The binder covered a patch of β-strands and flanking loops on a bacterial DNA ligase D 3'-phosphoesterase domain-containing protein. The strands offered alanine, leucine and valine beside a histidine and an aspartate, while the loops carried a proline, a tyrosine and several lysines and arginines.

Target sequence: MPSKIHKGRFVVHEHHASRLHFDFRLEMAGVLKSWAVPKGPSLDPAQKRLAVAVPDHAVSYIGFEGRIAEGKYGAGEVVIWDNGRYESAGEPLAGLKAGRLSFRLDGKKLRGEFNLVRMSGRAKQWLLIKSRDEFAGADWELETVLPAGKSDTASLT

Starting binder sequence: MSPHEIIDRGYGLLEEIEERGNPAFDPLLARVVDLFEEVKANPEATPSTLERYGRELSAYEREFRRIRARLSQ

Modelled complex:
Amino acid sequence: MPSKIHKGRFVVHEHHASRLHFDFRLEMAGVLKSWAVPKGPSLDPAQKRLAVAVPDHAVSYIGFEGRIAEGKYGAGEVVIWDNGRYESAGEPLAGLKAGRLSFRLDGKKLRGEFNLVRMSGRAKQWLLIKSRDEFAGADWELETVLPAGKSDTASLT
Amino acid sequence: MSPHEIIDRGYGLLEEIEERGNPAFDPLLARVVDLFEEVKANPEATPSTLERYGRELSAYEREFRRIRARLSQ
């Protein structure tokens, strides 16, 4: 039998807590496999983004937007930065288990091929990397959906 | 220190290491990533566990500054 293209949904949540950050989530196997991507995704292949594997979320979270109360984990405002579908040539869980997943995104902002690559010997440390295709862009800069309201570059002095 | 504060400082440290892109930070980055994920996985951490997280984070921030200073030669 020919291999079947796997299809699922993705979301990138934009979190305006005390520090702006992003979460990249892929629907597979009944959950949202999730990565914290501190700088957010990039369409520039040279900008290999740190992606920290974090606990799965329920699929129902994929459409979430709203305020998380102060004192709770993840307090602040959450909006959808991008969403859509993804395709993978192989089983995505098998790719994650092997430490490499190639997939195509069909979102409003993110389109084309991306890769999640796990660093050797690092269970939770991944890179989210844009492939060089017609959707790639050099020196691409992420634009937030919400105005940067609580930007707080903590100085490590 | 609250879990929120630990997460916030953790993001800052991850971003600083990522910005520099220097392999000298690789062992530190791995430890910061492990702590960061552990904190996110334990929203109901006890006060003593939170104190441990805070001490570890502070130690990692100091190590970051030490490595950074060495590389600024």
């Amino acid at each position: 039998m020919p291999s079947k293209i796997h299809k699922g949904r993705f979301v990138v949540h934009e979190h305006h807590a005390s520090r702006l950050h992003f979460d990249f989530r892929l629907e597979m196997a009944g959950v949202l496999k999730s990565w914290a991507v501190p700088k957010g995704p990039s369409l520039d292949p040279a900008q290999k983004r740190l992606a920290v594997a974090v606990p799965d979320h329920a699929v129902s979270y994929i459409g979430f937007e709203g305020r998380i109360a102060e004192g709770k984990y993840g307090a602040g405002e959450v909006v959808i930065w991008d969403n859509g579908r993804y395709e993978s040539a192989g089983e995505p869980l098998a790719g994650l288990k092997a430490g490499r997943l190639s997939f195509r995104l069909d979102g409003k902002k993110l389109r084309g091929e991306f890769n999640l690559v796990r660093m050797s010997g690092r269970a939770k440390q991944w890179l989210l990397i844009k492939s060089r295709d017609e959707f790639a862009g050099a020196d691409w800069e992420l634009e937030t959906v919400l105005p940067a309201g609580k930007s707080d570059t903590a100085s490590l002095t | 220190m609250s879990p929120h504060e630990i997460i916030d400082r953790g993001y800052g440290l991850l971003e600083e290491i990522e910005e520099r892109g220097n392999p000298a930070f690789d062992p530190l980055l791995a430890r910061v990533v492990d702590l960061f994920e552990e904190v996110k996985a334990n929203p109901e951490a006890t006060p003593s566990t939170l104190e441990r997280y805070g001490r570890e984070l502070s130690a990692y921030e100091r190590e970051f500054r030490r490595i950074r200073a060495r590389l600024s030669q």

The binder was a 73-residue minibinder of three helices, and it met the target mainly through the first two. Every structure here, and every gain, loss or neutral effect, was estimated by computation rather than measured.

## Trial 1: Leu29

Leu29→Glu, in helix 2, was predicted to be strongly deleterious. The leucine had rested against the target's Gln125, and the variant could not be placed on the target with confidence. A charge may be poorly tolerated where a hydrophobic side chain had been sheltered. The starting sequence remained the working design.

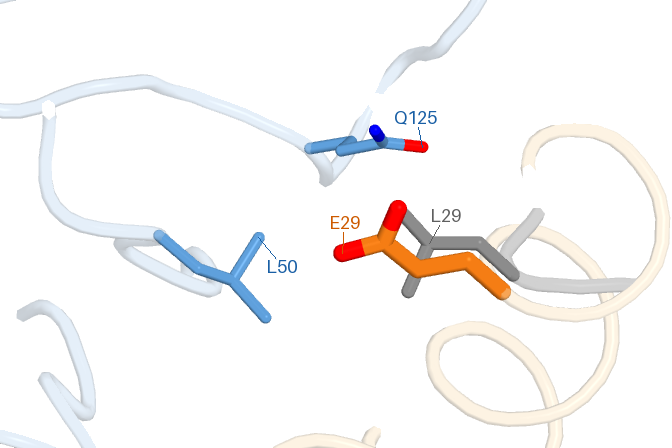
Leu29→Glu laid onto the earlier pose, with the old side chain gray, the new one orange and target Leu50 and Gln125 blue. Here and below, any dashes link polar atoms that lie close in one sampled model; the description keeps to bonds found in a majority of the models.

## Trial 2: Asp26 and Ala30

With Asp26→Gln + Ala30→Trp, predicted affinity decreased sharply. Both original residues lay in helix 2 against the target's Arg122, the aspartate only grazing it. No reliable binding arrangement emerged. Tryptophan may have been too large for the alanine's space, though neither edit was tested alone.

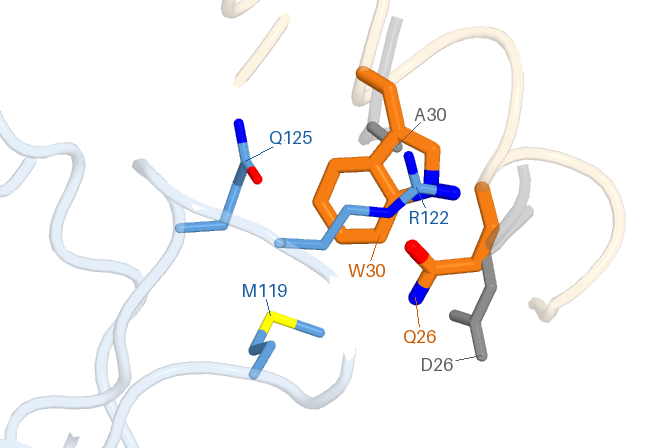
Asp26→Gln + Ala30→Trp beside target Met119, Arg122 and Gln125.

## Trial 3: Glu15 and Glu16

Glu15→Ala + Glu16→Asp, in helix 1, improved the modelled interface, and both edits entered the working design. Glu15 had formed a salt bridge with the target's Arg19 and leaned on its Pro38, while Glu16 touched its Leu156. Afterwards Ala15 only brushed target Pro38 and Lys39, and Asp16 took over the bridge.

Elsewhere, binder Gly12 gained a backbone hydrogen bond to Arg19, and binder Asp8 and Leu14 settled against target Ser18 and Val52, respectively. Moving the salt bridge may have seated the helix better, but the credit belongs to the pair.

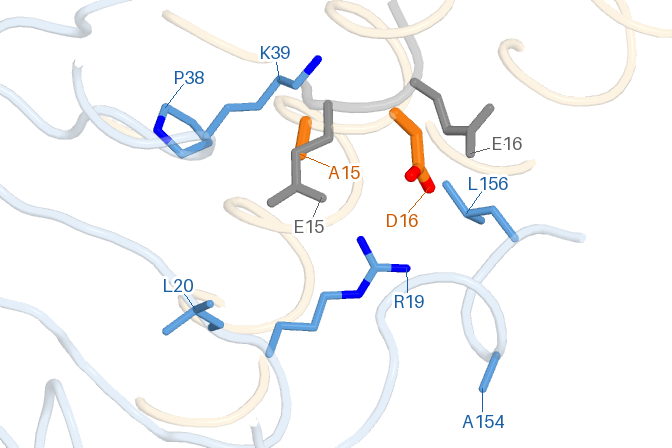
Glu15→Ala + Glu16→Asp with target Arg19, Pro38, Lys39 and Leu156.

## Trial 4: Ile7 and Ala30

Ile7→Met + Ala30→Trp was expected to give a much weaker binder. Ile7 had touched the target's Tyr73 and Ala30 its Arg122, but the variant's position on the target was uncertain. Sharing Trp30 with trial 2 made crowding there a reasonable suspicion, without clearing the methionine.

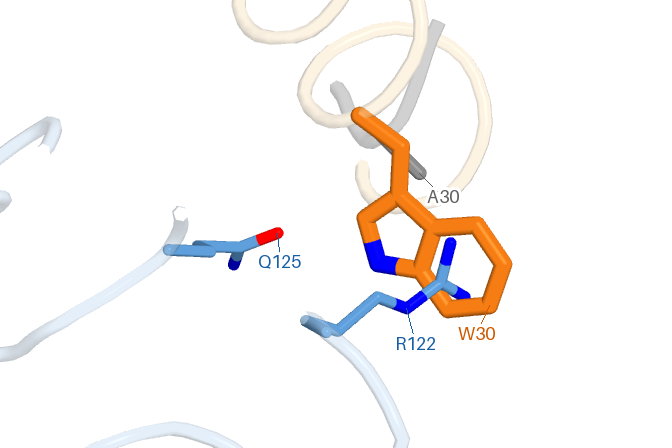
Ala30→Trp laid onto the earlier pose, near target Arg122 and Gln125.

## Trial 5: Ser72

Ser72→Ala was predicted to be neutral and was not kept. Neither side chain made lasting contact with the target from the binder's C-terminal tail, so the hydroxyl probably had little to contribute.

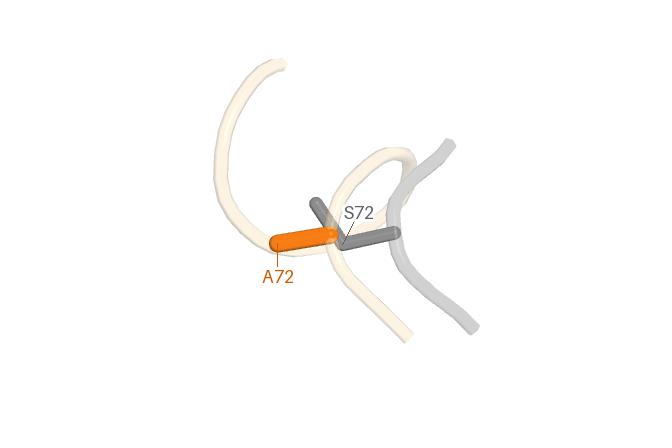
Ser72→Ala, with no target residue near enough to draw.

## Trial 6: Ile7

Predicted affinity decreased with Ile7→Leu. This helix 1 position still met the target's Tyr73, but a backbone hydrogen bond between binder Asn42 and that tyrosine disappeared. Leucine matches isoleucine in size and differs in branching, so shape may have mattered against the ring. Isoleucine stayed.

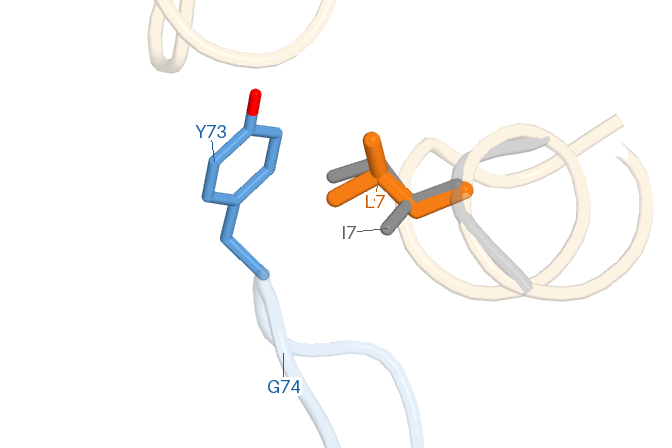
Ile7→Leu beside target Tyr73 and Gly74.

## Trial 7: Phe64

The modelled interface deteriorated badly after Phe64→Val, in helix 3. Neither the working design's phenylalanine nor the valine held steady contact with the target. Yet binder Asp8 lost its packing against target Ser18, and binder Gly12 its backbone hydrogen bond to target Arg19. The effect was presumably indirect, with the large ring helping to hold helix 1 in position.

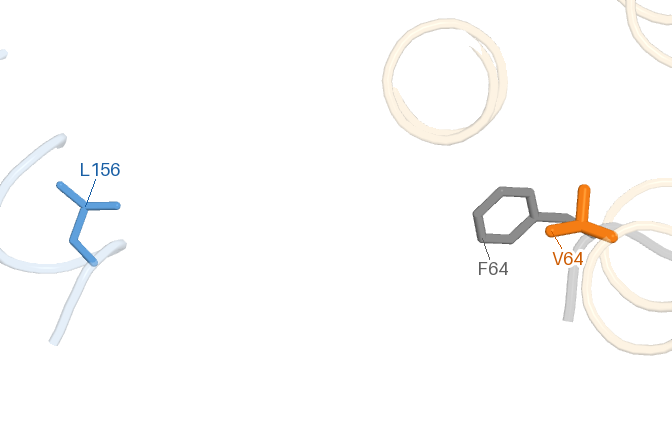
Phe64→Val with target Leu156.

## Trial 8: Pro3

Pro3→Arg, at the start of helix 1, was predicted to be beneficial and was carried forward. Proline had lain against the target's Tyr73, which arginine hardly reached. Binder Asp8 lost its packing with target Ser18, and binder Gly12 and Asn42 lost their backbone hydrogen bonds to target Arg19 and Tyr73.

These contacts do not explain the gain. The same losses accompanied the setbacks of trials 6 and 7, so they are unlikely to account for those by themselves.

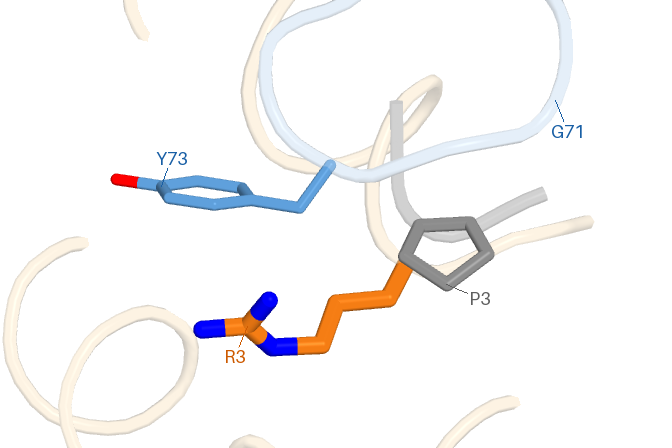
Pro3→Arg near target Gly71 and Tyr73.

## Trial 9: Glu18

Glu18→Asp, in helix 1, brought a large decrease in predicted affinity. Glutamate had lain along the target's Lys39 and Leu50 and hydrogen-bonded to the Leu50 backbone. Aspartate kept the charge and both neighbours but lost the bond. Being one methylene shorter, it probably could not reach the strand, whose backbone has little freedom to move closer.

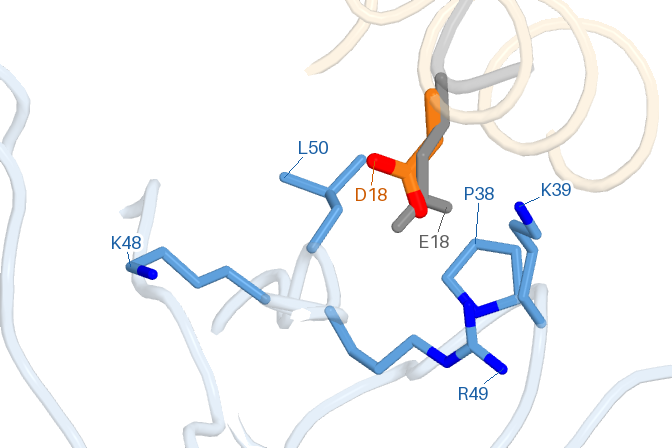
Glu18→Asp among target Pro38, Lys39, Lys48, Arg49 and Leu50.

## Trial 10: Leu29

The Leu29→Asn variant was expected to be a far weaker binder. Where leucine had met the target's Gln125, asparagine yielded no dependable complex. Asparagine is uncharged, so charge alone could not explain both this result and trial 1. Loss of the hydrophobic side chain was the likelier common cause.

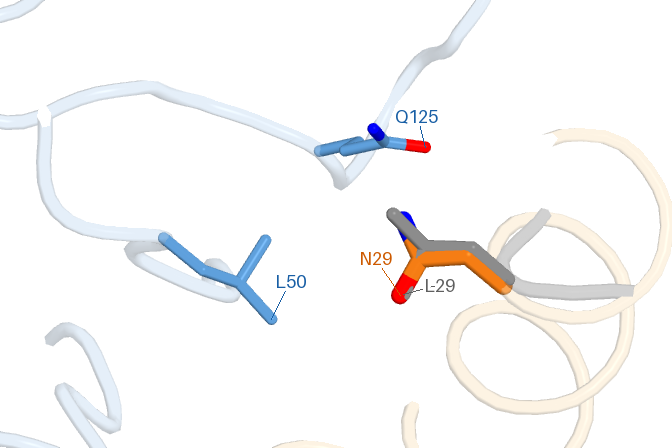
Leu29→Asn laid onto the earlier pose, beside target Leu50 and Gln125.

## Trial 11: Glu18

Glu18→Met was predicted to be highly deleterious. Glutamate's hold on the target's Lys39 and Leu50 gave way to a complex too uncertain to interpret. Methionine has comparable length but is a poor hydrogen-bond acceptor, which suggested that reach without the carboxylate was not enough.

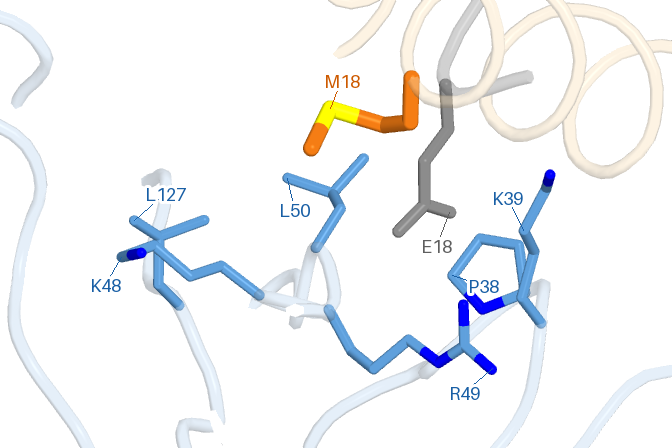
Glu18→Met with target Lys39, Lys48, Arg49, Leu50 and Leu127.

## Trial 12: Tyr11

With Tyr11→Phe, in the middle of helix 1, the modelled interface deteriorated greatly. The ring still sat among the target's His21, Ala36 and Pro38, but the hydrogen bond to its Asp23 went with the hydroxyl. Binder Phe36 also lost contact with target Val52. The hydroxyl probably both positioned the ring and gave the target's carboxylate a partner beneath the binder.

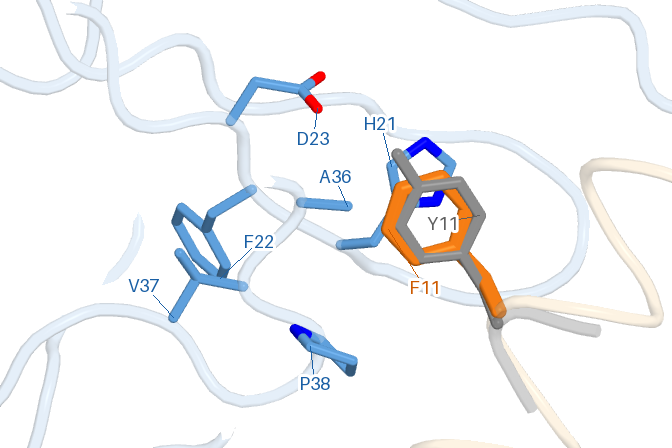
Tyr11→Phe among target His21, Asp23, Ala36 and Pro38.

## Trial 13: Glu18

Predicted affinity decreased steeply with Glu18→Phe. No trustworthy placement of the binder was found. A phenyl ring cannot reproduce glutamate's hydrogen bond to the target's Leu50 backbone, and its bulk may also have fitted poorly beside target Lys39.

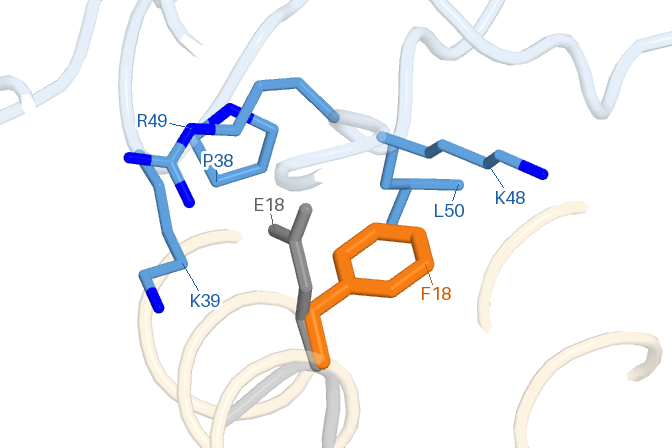
Glu18→Phe laid onto the earlier pose, near target Pro38, Lys39 and Leu50.

## Trial 14: Glu37

Glu37→Ala, in helix 2, was predicted to be strongly beneficial and joined the working design. Glutamate had touched the target's Lys124 and formed a salt bridge with it. Alanine kept the contact without the bridge, and binder Phe36 lost touch with target Val54.

The contacts alone do not account for the gain. One possibility is that confining a long, charged side chain and stripping away its water cost more than the bridge returned. Alanine also favors a helix.

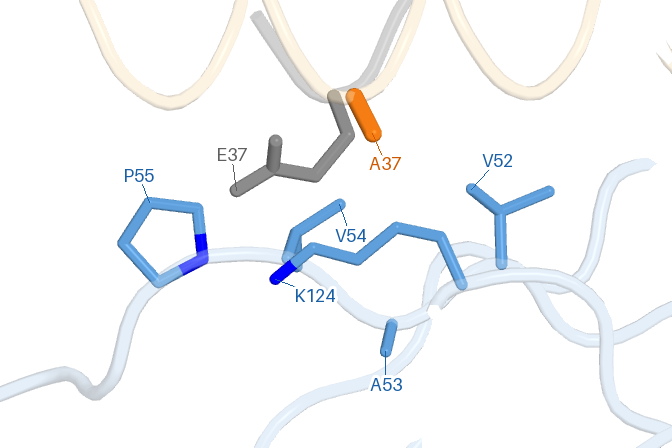
Glu37→Ala beside target Val52, Val54 and Lys124.

## Trial 15: Asp8

Asp8→Glu left predicted affinity about the same, and aspartate was retained. This helix 1 position traded a hydrogen bond to the target's Ser18 for contact with the adjacent Ala17. That loop seemed to accommodate either acid.

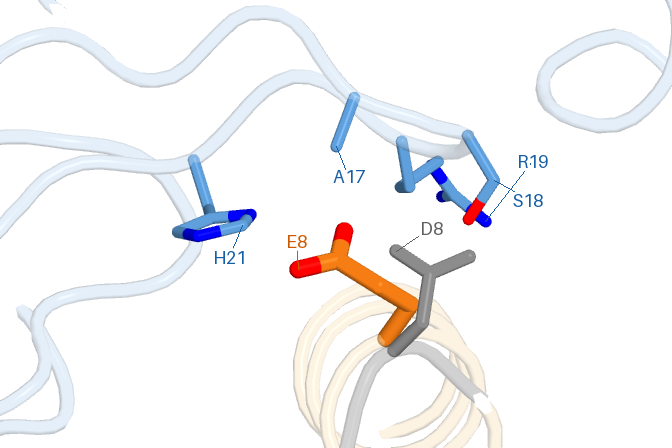
Asp8→Glu with target Ala17, Ser18, Arg19 and His21.

## Trial 16: Ile7 and Asp16

A much weaker binder was expected from Ile7→Tyr + Asp16→Trp. Tyr7 still met the target's Tyr73, while Trp16 exchanged the salt bridge with target Arg19 for contact with target Leu156. The missing charge pair, the extra bulk at position 7 or both could have been responsible.

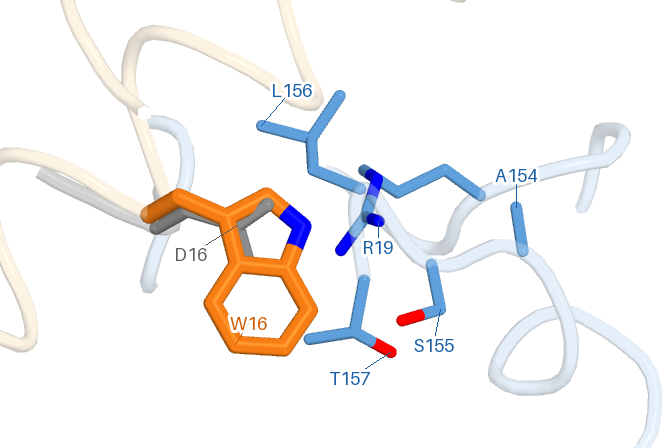
Asp16→Trp near target Arg19 and the stretch from Ala154 to Thr157.

## Trial 17: Leu14

Leu14→Trp, in helix 1, was predicted to be severely deleterious. Leucine had fitted against the target's Pro38 and Leu50, and the variant had no convincing bound position. Tryptophan is hydrophobic too, so the likely problem was a ring system too large for this nonpolar patch.

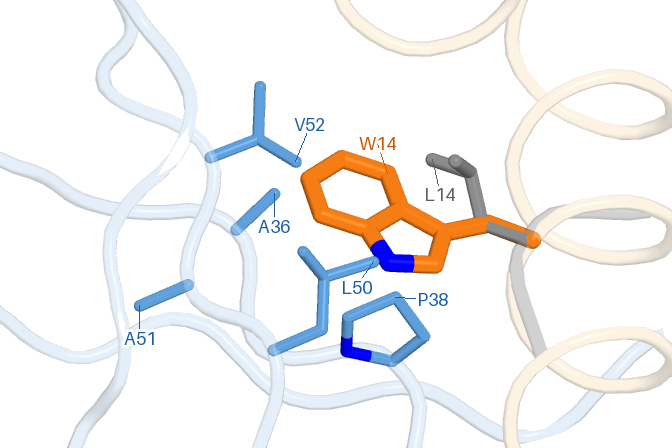
Leu14→Trp laid onto the earlier pose, among target Ala36, Pro38, Leu50 and Val52.

## Trial 18: Asp34

Asp34→Pro was predicted to be neutral and was not adopted. Aspartate's salt bridge to the target's Arg122 vanished, and proline made no persistent contact. Proline usually disturbs a helix, and the contacts do not explain its tolerance in helix 2, but the bridge appeared dispensable.

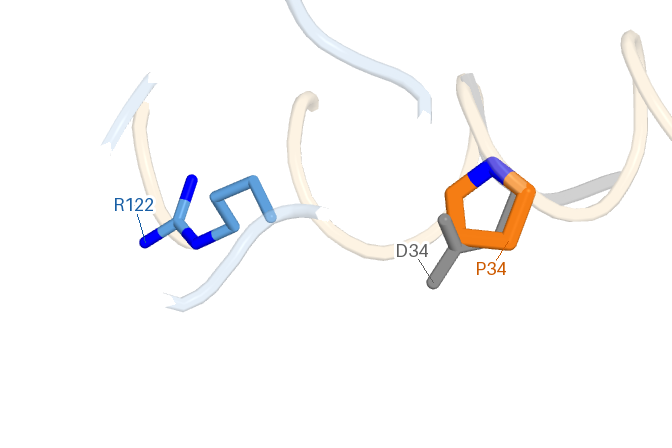
Asp34→Pro beside target Arg122.

## Trial 19: Glu18 and Lys40

After Glu18→Trp + Lys40→Ile, the modelled interface deteriorated markedly. Trp18 spread over the target's Lys39, Lys48, Arg49, Leu50 and Leu127, hydrogen-bonding to the backbone of Lys48 instead of Leu50. In helix 2, Ile40 kept contact with target Val54 and Tyr73 and added Pro55, but lost lysine's hydrogen bond to Tyr73.

Broader contact apparently did not make up for the original hydrogen bonds. That agreed with the other Glu18 variants, although the two edits' shares could not be separated.

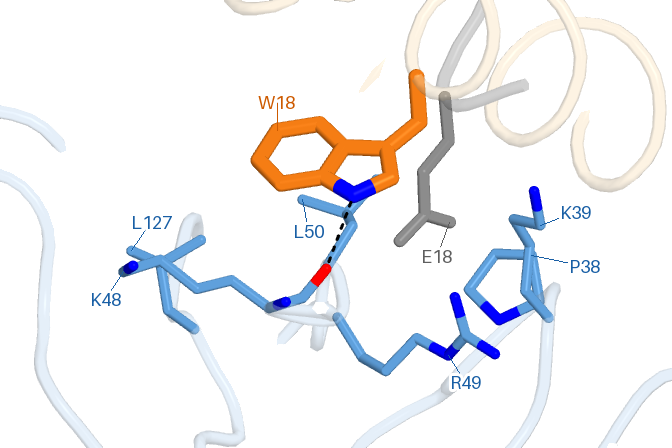
Glu18→Trp with target Lys39, Lys48, Arg49, Leu50 and Leu127.

## The resulting design

The best of the series was the design from trial 14, carrying Pro3→Arg + Glu15→Ala + Glu16→Asp + Glu37→Ala. It was expected to be a far stronger binder than the start, and its interface was modelled with confidence.

Final binder sequence: MSRHEIIDRGYGLLADIEERGNPAFDPLLARVVDLFAEVKANPEATPSTLERYGRELSAYEREFRRIRARLSQ

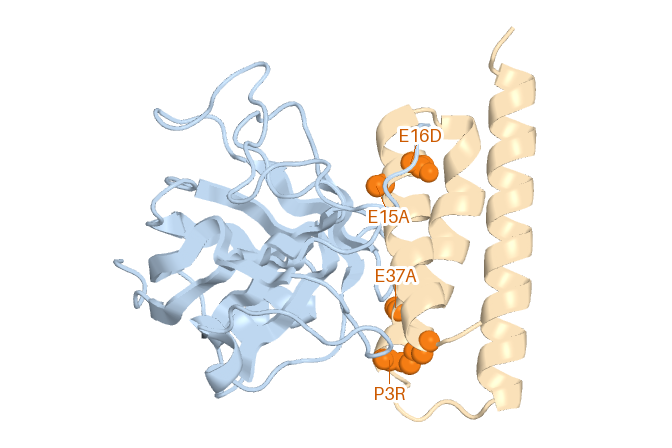
The whole final complex, with the target pale blue, the binder pale orange and side chains that differ from the start as orange spheres.

## What this target wants from a binder

On helix 1, the predictions favored precisely placed polar groups: Tyr11 with its hydroxyl on target Asp23, and Glu18 with the length and chemistry to bond to the target's Leu50 backbone. Around these they favored medium-sized hydrophobic side chains: Ile7 against target Tyr73, Leu14 against target Pro38 and Leu50, and Leu29 in helix 2. Phe64 seemed to give support from helix 3. Binder Val33, Phe36 and Lys40 covered the target's surface around Val52 and Val54, though none was edited alone.

The predictions did not reward every acid placed near a target lysine or arginine. They favored Asp16 bridging to target Arg19 in combination with Ala15, were indifferent to the bridge from binder Asp34, and much preferred alanine to a bridging glutamate at position 37. They also preferred arginine to proline at position 3, for reasons that remained unclear.

In the binder, they weighed against polar residues at 29, tryptophan at 14, leucine at 7, valine at 64, both pairs containing Trp30, removal of the Tyr11 hydroxyl and every replacement tried for Glu18.